User: The target is the His-Xaa-Ser system protein HsxD from Veillonella.

Target sequence: MANYFIRKENDFVYFVELKKEFYEPKAVMYAANMFTDQCYIKIDEVDFDTVGVWFKLKLEADKDKLERLLGDFCNEALKKQVQIDLDDRFGKLREIIYHKAFDKAGGID

Starting antibody Fv, numbered sequentially along each chain: VH: EVQLQQSGPELVKPGASVKMSCKASGYTSTDYMMNWVKQSHGKSLEWIGRIIAKNGYIFYNQKFKGKATLTVDKSSRTAHMELRSLTSADSALYFCVRLDYTKKRRKEYWGQGTTVTVSS VL: DILLTQSPAILSVSPGERVSFSCRASQSVGAWLHWYQQRTNGSPRLVIKQASTLESGIPSRFSGSGSGTDFTLSINSVESEDIADYYCQQFMQLPYTFGGGTKLEIK

Folding the sequences together gives this model.
């Protein structure tokens, strides 16, 4: 089962579906924040087990770079999640944290 | 091209329930979301919620939780919304709004609307 | 909930004039705002996606701009077919919300 899936909305907007099982809210938000200088970004719950991160380039002339940028985002989200897993000494449940964090979360500008 | 046909007008008594339908024609898949929108007083638009066709998972506007129930029947390509415990405040025009993926693009389709009138 | 305030409530212009519709959000919605057109007795129709992207099939005289809290829909030369109500809608966060609308009238 893939941990993420990249989808296209139109020529200027893509989004990544991330499985909550593999990614905590902190990892997703950290990774997304690395791209806010280049993109308008929102994070939204797509399904009970899936979060979506939408990307729109701030400069439309760069649209050919959007797929690579999403690949870079996915790599950063995974890297941050690995870091969180190594730091976690007290066994927080990812599902519990995720539901609390994303039930009321807004996007990132 | 997808077209959405909504069920006809409903005239109902206070306290009753109504269940309206939204049926898709043309090419369809299970990779879509059905949203519902209320239009009051000819102008005010409110998002009610959305249902994921694949598995029936629902996101409600908290204002409509307990009032509205969303379902999808994949075999008939029909989505339903049930409104319960109707009051005059529920009199409105209700739209279904389908968000679809077609050839790796998201497409948005609106039904023609279903009028609900709650007579006192 | 994010409140969207549209102004003015009514725009009355002559054919061929440029018109601009304003939408202000109570907090930043980034670029995650749509503009809809609704003609009398019709369903809403998407005109501008994600603040600035023209929807397929919509005339090029329509354009959108803005980000964050302030957004503008513009028609650079109004035609009689443009008589309608125009709504902004944010989809930055749940619940998604709509503005109160602006009615376009042609003199």
């Amino acid at each position: 089962m893939a941990n993420y899936f990249i989808r296209k909305e139109n020529d200027f907007v893509y989004f990544v579906e991330l499985k909550k099982e593999f990614y905590e809210p902190k990892a997703v938000m950290y990774a997304a924040n690395m791209f806010t200088d280049q993109c308008y970004i929102k994070i939204d719950e797509v399904d009970f087990d899936t979060v979506g991160v939408w990307f729109k380039l701030k400069l439309e002339a760069d649209k050919d770079k959007l797929e690579r940028l999403l690949g870079d985002f996915c790599n950063e989200a995974l890297k941050k999640q690995v870091q969180i897993d190594l730091d976690d000494r007290f066994g927080k449940l990812r599902e519990i944290i995720y539901h609390k964090a994303f039930d009321k979360a807004g996007g990132i500008d | 091209e997808v077209q959405l046909q909504q069920s006809g007008p409903e005239l109902v008594k206070p306290g009753a329930s109504v269940k309206m339908s939204c049926k898709a024609s043309g090419y369809t898949s299970t990779d879509y979301m059905m949203n519902w929108v209320k239009q009051s007083h000819g102008k005010s638009l409110e998002w009610i919620g959305r249902i994921i066709a694949k598995n029936g998972y629902i996101f409600y506007n908290q204002k409509f939780k307990g009032k509205a129930t969303l379902t999808v029947d994949k075999s008939s390509r029909t989505a339903h919304m049930e409104l319960r415990s109707l009051t005059s405040a529920d009199s409105a025009l209700y739209f279904c709004v389908r968000l679809d993926y077609t050839k790796k693009r998201r497409k948005e389709y609106w039904g023609q609307g279903t009028t609900v009138t709650v007579s006192s | 909930d994010i409140l969207l305030t549209q102004s003015p409530a009514i725009l009355s212009v002559s054919p061929g004039e440029r018109v601009s519709f304003s939408c202000r959000a109570s907090q930043s919605v980034g670029a995650w705002l749509h503009w809809y057109q609704q003609r009398t007795n019709g369903s809403p129709r998407l005109v501008i996606k994600q603040a600035s992207t023209l929807e397929s099939g919509i005339p090029s005289r329509f354009s959108g701009s803005g980000s964050g809290t302030d957004f503008t829909l513009s028609i650079n030369s109004v035609e009689s077919e443009d008589i309608a109500d125009y709504y902004c809608q944010q989809f930055m966060q749940l619940p998604y919300t709509f503005g109160g609308g602006t009615k376009l009238e042609i003199k």

Reply: All structures and binding changes here are computed from predicted interfaces, not measured.

User: The first trial is light-chain Gly30→Ser + Trp32→Tyr. What happens?

Reply: Light-chain Gly30 grazes target Tyr40 and Asp109. Light-chain Trp32, also in CDR-L1, lies against target Val13, Tyr40, Ile41, Lys42, Trp54, Phe55 and Lys56, and hydrogen-bonds to the Ile41 backbone. The variant comes out far behind the starting design in the prediction. It has no reliable pose. Tyrosine may cover this broad patch poorly, though the serine could also contribute.

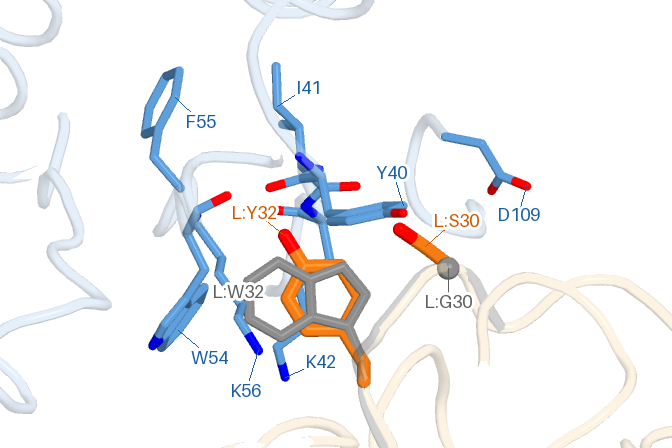
Light-chain Gly30→Ser + Trp32→Tyr near target Tyr40, Trp54 and Asp109, with old side chains gray, new ones orange and target residues blue. In every panel, a dashed line is a polar contact in that particular model; the text follows the consensus of the predictions, so the two can differ.

User: What about heavy-chain Ile52→Leu + Arg106→Ser?

Reply: Heavy-chain Ile52 brushes target Val46 and Asp47, while Arg106 in CDR-H3 holds target Glu9 through packing, a salt bridge and a backbone hydrogen bond. Predicted affinity is about unchanged, so the starting design remains the running best. Leucine rests against Asp47, and serine keeps only the backbone bond. The salt bridge may be dispensable, or the leucine may compensate.

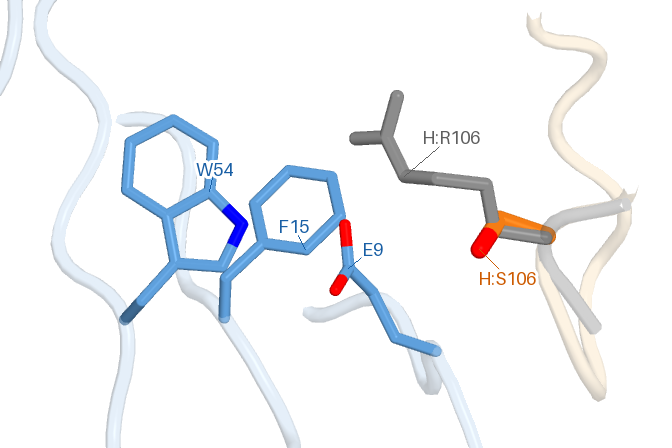
Heavy-chain Arg106→Ser beside target Glu9, Phe15 and Trp54.

User: And heavy-chain Phe59→Tyr + light-chain Gln50→Asn + Thr53→Tyr + Met92→Phe?

Reply: Heavy-chain Phe59 lies on target Glu45 and Val46. Light-chain Gln50 contacts target Asn10, Val13 and Lys56, light-chain Thr53 meets target Phe12, and light-chain Met92 covers target Gly107 and Ile108. Predicted affinity is much lower. Positions 50 and 53 keep their partners, but the new Tyr59 trades Val46 packing for a hydrogen bond to Glu45, and the new Phe92 leaves the target loop. Lost packing is a plausible cause.

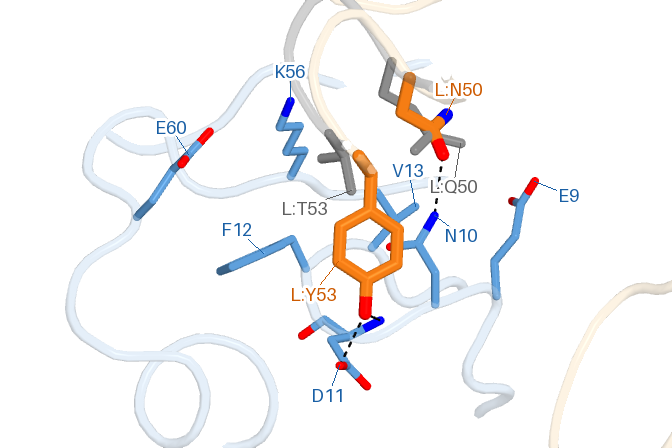
Light-chain Gln50→Asn + Thr53→Tyr near target Asn10, Phe12, Val13 and Lys56.

User: How does heavy-chain Lys104→Gln + light-chain Ala31→Leu fare?

Reply: The lysine hardly reaches target Lys8, while the alanine sits against target Tyr40. This pair falls far behind in the prediction. No dependable pose emerges, so crowding of Tyr40 by the larger leucine is only a guess.

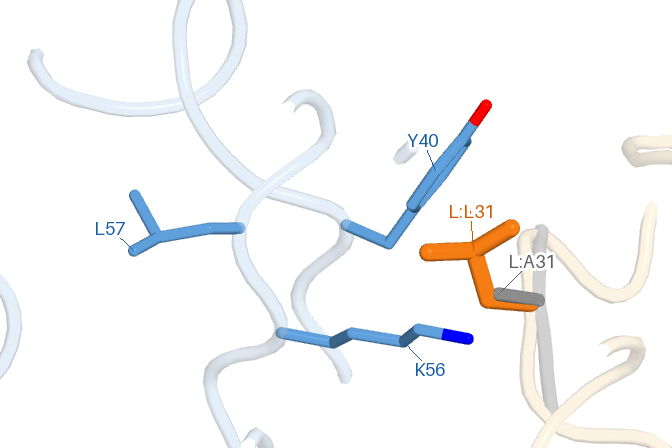
Light-chain Ala31→Leu beside target Tyr40, Lys56 and Leu57.

User: What about light-chain Trp32→Tyr + Gln50→Tyr?

Reply: The tryptophan covers the patch around target Tyr40 and Trp54, and the glutamine hydrogen-bonds to target Asn10. Predicted affinity is far lower. The complex cannot be placed with confidence. Since the first trial shares Trp32→Tyr, suspicion falls on losing the large indole ring.

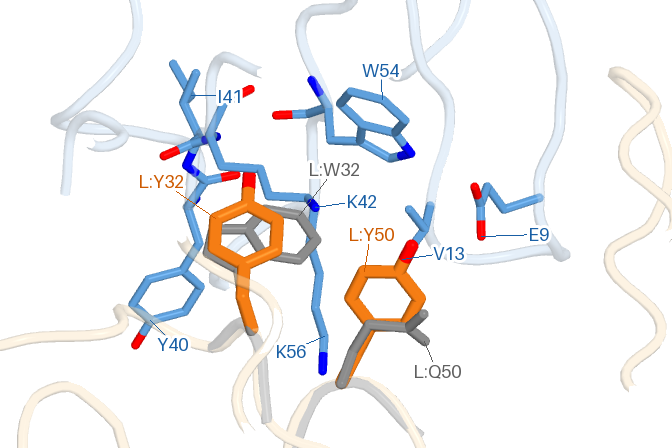
Light-chain Trp32→Tyr + Gln50→Tyr among target Val13, Tyr40, Trp54 and Lys56.

User: Next is heavy-chain Asp31→Trp + Tyr57→Lys + Lys104→Trp + light-chain Trp32→Leu.

Reply: The aspartate forms a salt bridge with target Arg7, the tyrosine rests on target Asp47 and Phe48, and the lysine skims target Lys8. Light-chain Trp32 occupies its broad patch. The variant comes out far behind in the prediction. Its pose is uncertain, and removing a charge pair and two aromatic rings together leaves several possible causes.

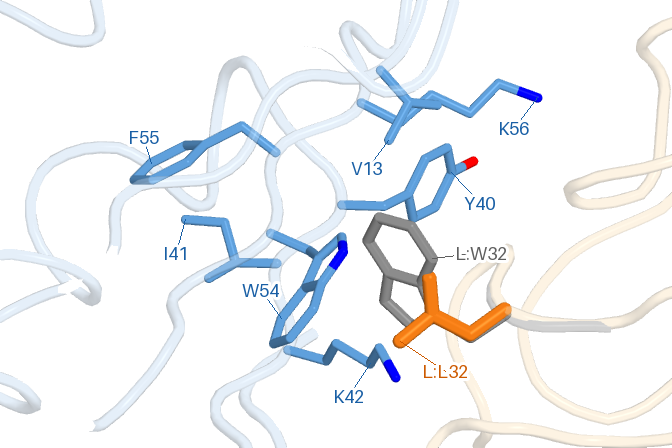
Light-chain Trp32→Leu near target Val13, Tyr40, Lys42 and Trp54.

User: And heavy-chain Lys104→Glu + Arg105→Glu + Arg106→Ser + light-chain Trp32→Phe?

Reply: Heavy-chain Lys104 and Arg105 lie near target Lys8, and the two arginines pair with target Asp11 and Glu9. The tryptophan spans the Tyr40 patch of the target. Predicted affinity is lower. Both salt bridges disappear, and the glutamates only graze Lys8. Phenylalanine still covers target Tyr40, Ile41, Lys42 and Trp54, but loses the rest of the patch and the hydrogen bond, suggesting it is a partial substitute.

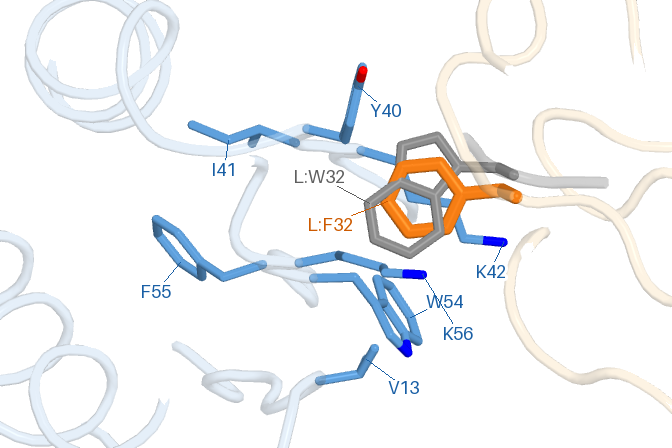
Light-chain Trp32→Phe with target Tyr40, Ile41, Lys42 and Trp54.

User: What comes of heavy-chain Asn55→Ser + Phe59→Tyr + light-chain Trp32→Glu + Phe91→Val?

Reply: Heavy-chain Asn55 hydrogen-bonds to target Asp47, and heavy-chain Phe59 covers target Glu45 and Val46. Both light-chain rings touch target Lys42, the tryptophan as part of its wider patch. The prediction puts this variant far behind. There is no trustworthy pose, but burying a charge where the indole sits is probably costly.

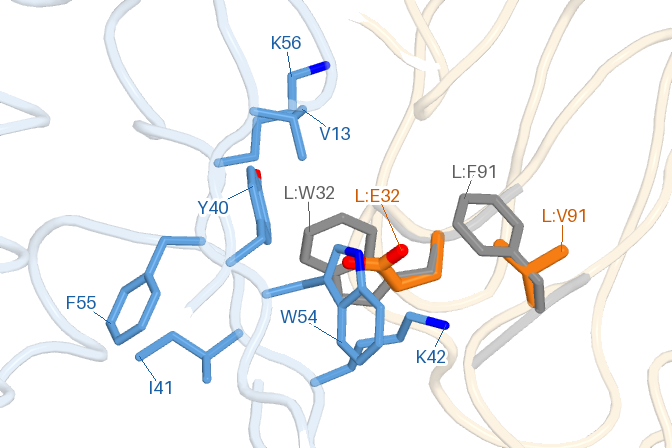
Light-chain Trp32→Glu + Phe91→Val near target Tyr40, Lys42 and Trp54.

User: How about heavy-chain Ile52→Leu + light-chain Gln50→Tyr?

Reply: The isoleucine lightly contacts target Val46 and Asp47, and the glutamine meets target Asn10, Val13 and Lys56. The pair comes out about level in the prediction and is not kept. Leucine again leans on Asp47, while tyrosine gives up the Asn10 hydrogen bond and gains packing against target Trp54. That tolerance points to light-chain Trp32→Tyr as the likelier problem in the fifth trial.

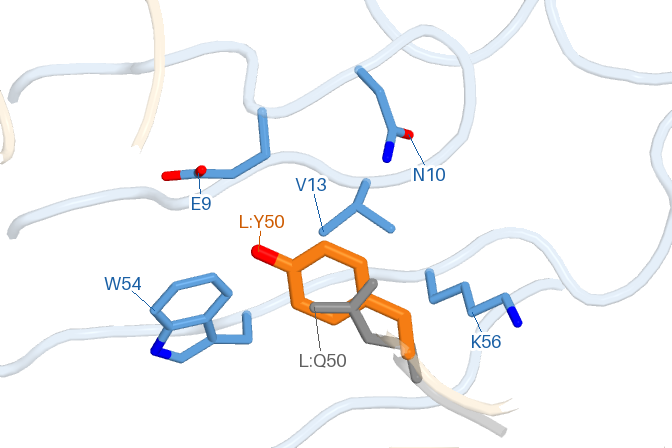
Light-chain Gln50→Tyr beside target Asn10, Val13, Trp54 and Lys56.

User: What about light-chain Gln93→Asn + Leu94→Thr?

Reply: In CDR-L3, Gln93 rests on target Gly106, and Leu94 just reaches target Asp44. Predicted affinity is higher, and this becomes the running best, with both mutations carried forward. Neither new residue touches the target consistently, so their contacts do not explain the gain. Smaller polar side chains may suit the loop's shape or exposure.

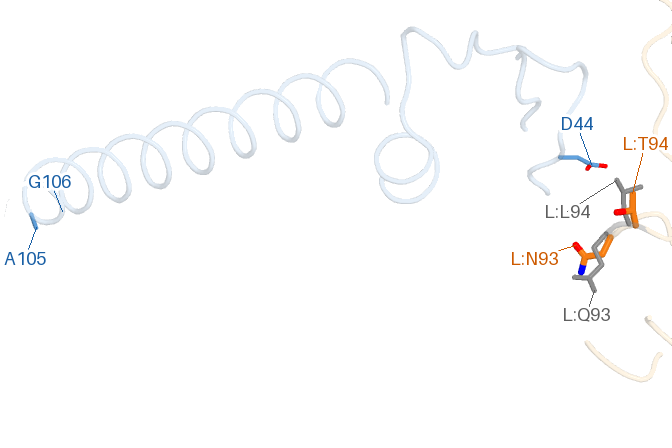
Light-chain Gln93→Asn + Leu94→Thr near target Asp44, Ala105 and Gly106.

User: From there, what does heavy-chain Phe59→His + light-chain Ala31→Leu do?

Reply: The phenylalanine now spans target Glu45, Val46 and Asp47, and the alanine still adjoins target Tyr40. Predicted affinity is much lower than for the running best. As in the earlier trial with Ala31→Leu, the pose is unresolved. That fits crowding at Tyr40, although the smaller, more polar histidine may also pack poorly.

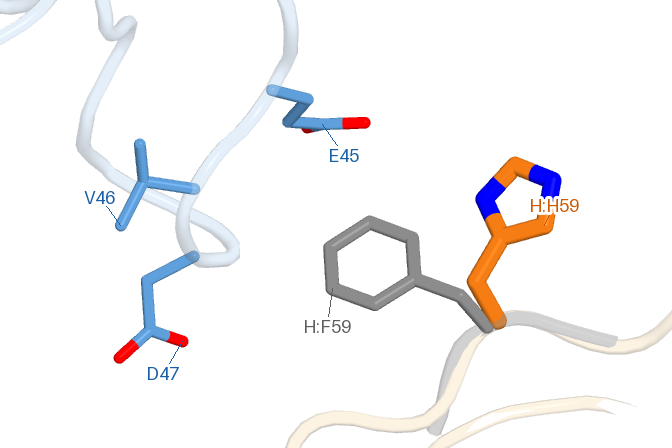
Heavy-chain Phe59→His beside target Glu45, Val46 and Asp47.

User: And heavy-chain Tyr101→His + light-chain Gln50→Met?

Reply: The tyrosine lies against target Arg7 and hydrogen-bonds to the backbone of target Lys8, while the glutamine bonds to target Asn10. This variant comes out behind in the prediction. Histidine bonds to target Glu17 instead, and heavy-chain Asp31 loses its salt bridge to Arg7. Methionine drops the Asn10 bond, but so does tyrosine in the ninth trial at no net cost, making the disruption around Arg7 the likelier cause.

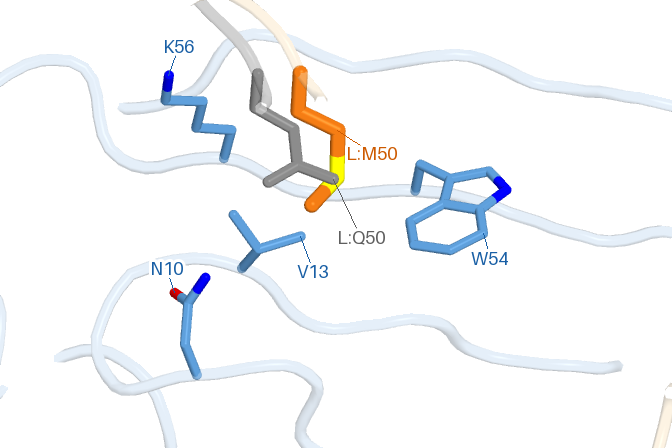
Light-chain Gln50→Met with target Asn10, Val13, Trp54 and Lys56.

User: Next is heavy-chain Phe59→Trp + light-chain Trp32→Tyr.

Reply: The original rings cover target Glu45 through Asp47 and the patch around target Tyr40, respectively. The pair lands far behind in the prediction. Like the other variants with light-chain Tyr32, it lacks a credible pose. The repetition suggests tyrosine fits badly there, though it is never tried alone.

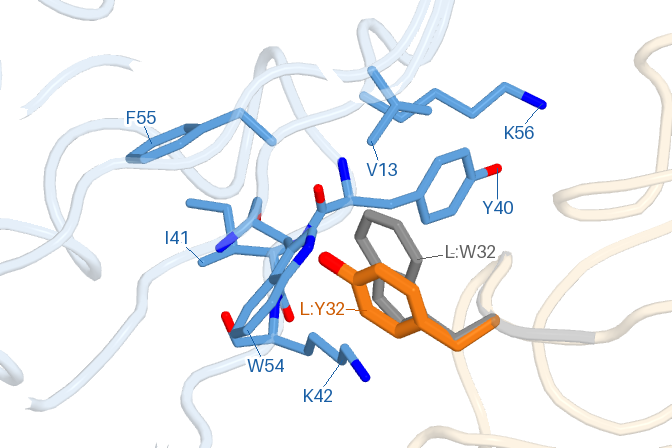
Light-chain Trp32→Tyr among target Val13, Tyr40, Ile41 and Trp54.

User: What about heavy-chain Asp31→Thr + Ile52→Leu + Tyr57→Val + Phe59→His?

Reply: The aspartate pairs with target Arg7, and the three CDR-H2 residues together cover target Glu45 through Phe48. Predicted affinity is far lower. Leucine keeps its Asp47 contact, but valine scarcely reaches Phe48, and histidine offers a hydrogen bond to Glu45 in place of packing. The threonine and heavy-chain Tyr101 both lose hold of Arg7. Two parts of the heavy-chain interface seem to loosen at once.

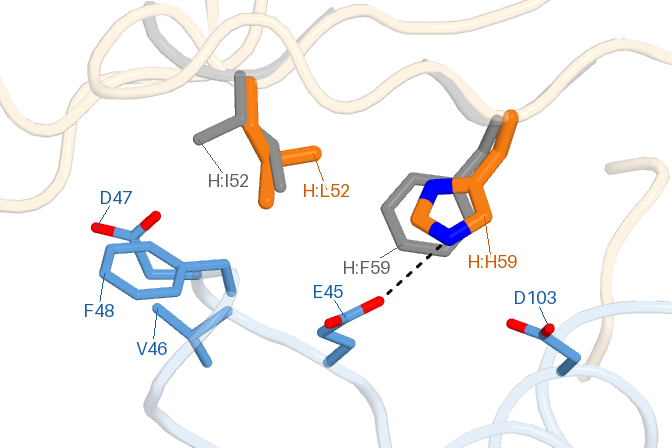
Heavy-chain Ile52→Leu + Phe59→His near target Glu45, Val46, Asp47 and Phe48.

User: How does heavy-chain Phe59→Asp + light-chain Gly30→Ser + Thr53→Ser + Phe91→Tyr fare?

Reply: Heavy-chain Phe59 lies along target Glu45 through Asp47. The glycine skims target Tyr40, the threonine meets target Phe12, and light-chain Phe91 holds target Lys42. The variant comes out far behind in the prediction. No clear pose is available, but an aspartate near Glu45 and Asp47 would plausibly add repulsion while removing aromatic packing.

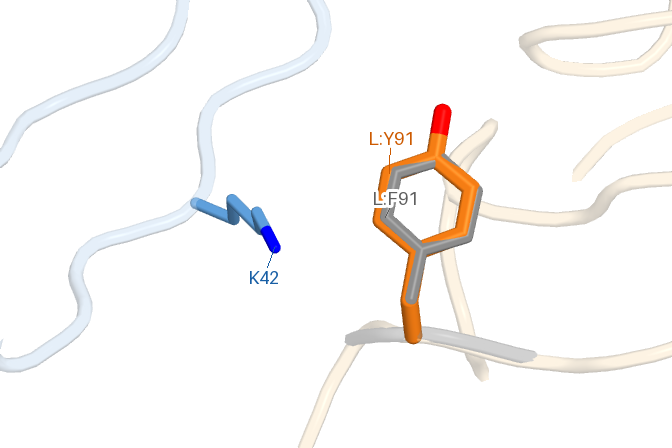
Light-chain Phe91→Tyr beside target Lys42.

User: And heavy-chain Asp31→Glu + Tyr101→Gln + light-chain Phe91→Leu + Thr94→Lys?

Reply: Both heavy-chain residues contact target Arg7, and the tyrosine also bonds to target Lys8. The phenylalanine holds target Lys42 through its ring and backbone, while the threonine has no stable partner. This variant comes out ahead in the prediction, and all four mutations join the running best.

Light-chain Lys94 now makes a salt bridge with target Asp44 and hydrogen-bonds to the backbone of target Glu45, which heavy-chain Arg50 releases. Heavy-chain Gln101 keeps the tyrosine's contacts and adds target Phe15. The glutamate preserves the Arg7 salt bridge, despite nearing the like-charged target Glu17, and the leucine retains just the backbone bond. A long, positive side chain reaching an acidic strand is an appealing explanation, but no mutation is isolated.

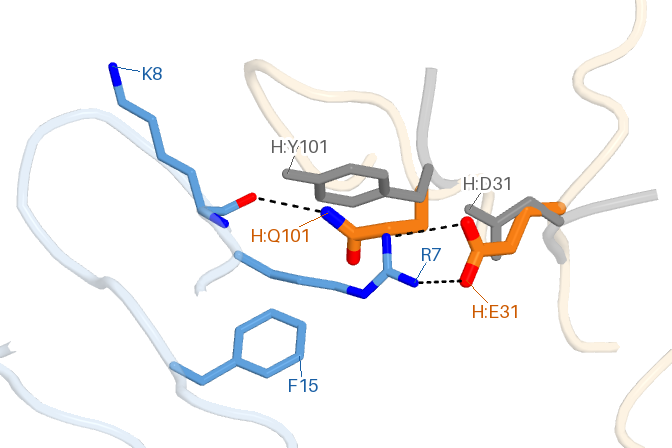
Heavy-chain Asp31→Glu + Tyr101→Gln near target Arg7, Lys8 and Phe15.

User: What comes of heavy-chain Ile52→Leu + Gln101→Tyr + Arg106→Ser + light-chain Gln50→Tyr?

Reply: The isoleucine touches target Asp47, heavy-chain Gln101 engages target Arg7, Lys8 and Phe15, and the arginine holds target Glu9 and Phe15. Light-chain Gln50 bonds to target Glu9 and Asn10. Predicted affinity is lower. The serine and light-chain Tyr50 hydrogen-bond to Glu9, but the salt bridge, the Lys8 bond and both Phe15 contacts vanish. The other three mutations are about neutral in earlier pairs, so reverting position 101 may matter, alone or together with losing the arginine.

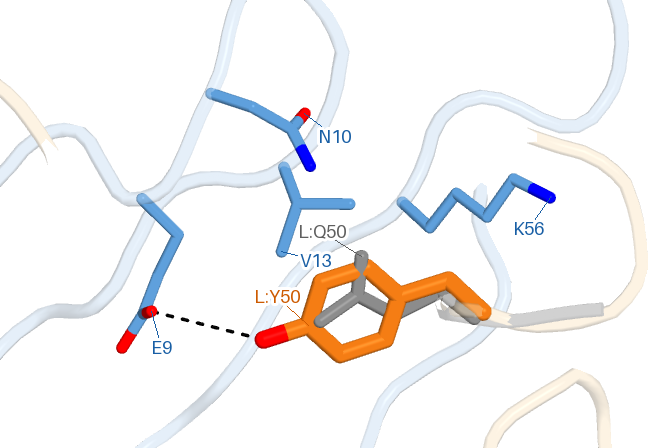
Light-chain Gln50→Tyr with target Glu9, Asn10, Val13 and Lys56.

User: What about heavy-chain Phe59→Leu + light-chain Ser28→Glu + Leu91→Phe + Met92→Ile?

Reply: The phenylalanine covers target Glu45 through Asp47, and the serine hydrogen-bonds to target Asp109. The leucine's backbone bonds to target Lys42, while the methionine lies across target Lys42, Gly106 and Gly107. Predicted affinity is much lower. Restored light-chain Phe91 regains Lys42 packing, but the new Leu59 and Ile92 make only glancing contacts. The new Glu28 has no lasting partner, perhaps being repelled by Asp109, and the salt bridge to target Arg7 also goes. These losses probably add up.

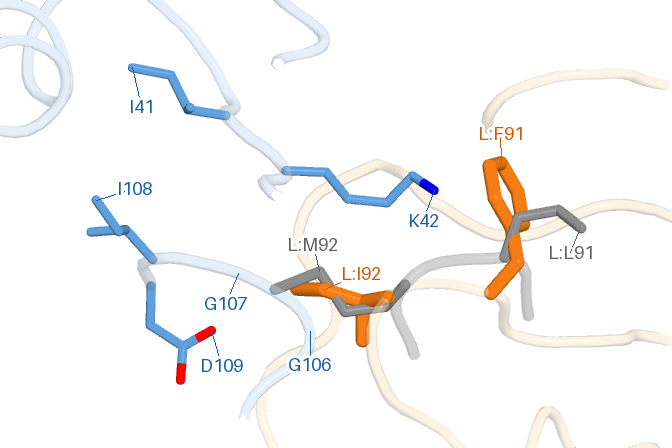
Light-chain Leu91→Phe + Met92→Ile near target Lys42, Gly106 and Gly107.

User: Which design is best overall?

Reply: It carries heavy-chain Asp31→Glu + Tyr101→Gln + light-chain Phe91→Leu + Gln93→Asn + Leu94→Lys. Its predicted affinity is far higher than that of the starting design, and its interface is modelled with confidence.

Final sequence: VH: EVQLQQSGPELVKPGASVKMSCKASGYTSTEYMMNWVKQSHGKSLEWIGRIIAKNGYIFYNQKFKGKATLTVDKSSRTAHMELRSLTSADSALYFCVRLDQTKKRRKEYWGQGTTVTVSS VL: DILLTQSPAILSVSPGERVSFSCRASQSVGAWLHWYQQRTNGSPRLVIKQASTLESGIPSRFSGSGSGTDFTLSINSVESEDIADYYCQQLMNKPYTFGGGTKLEIK

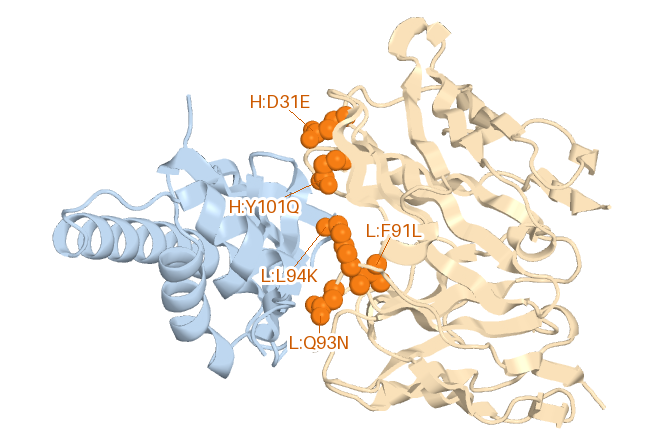
The whole final complex, with the target pale blue, the binder pale orange and side chains that differ from the start as orange spheres.

User: What does this target want from a binder?

Reply: The predictions favor two aromatic anchors: light-chain Trp32 on the patch around target Tyr40 and Trp54, and heavy-chain Phe59, supported by Tyr57, along target Glu45 through Phe48. Every variant replacing either anchor comes out behind, even with another aromatic, though always alongside other mutations.

Around them, the predictions favor a lysine at light-chain 94 facing target Asp44, an acidic residue at heavy-chain 31 facing target Arg7, and a glutamine at heavy-chain 101 reaching target Lys8 and Phe15. They also lean toward keeping light-chain Gly30 and Ala31 small and light-chain Met92 long and flexible. Heavy-chain 52 and 106 and light-chain 50 appear more forgiving.

They argue against shrinking or charging the anchors, adding bulk beside target Tyr40, and placing acidic side chains against target Glu45, Asp47 or Asp109.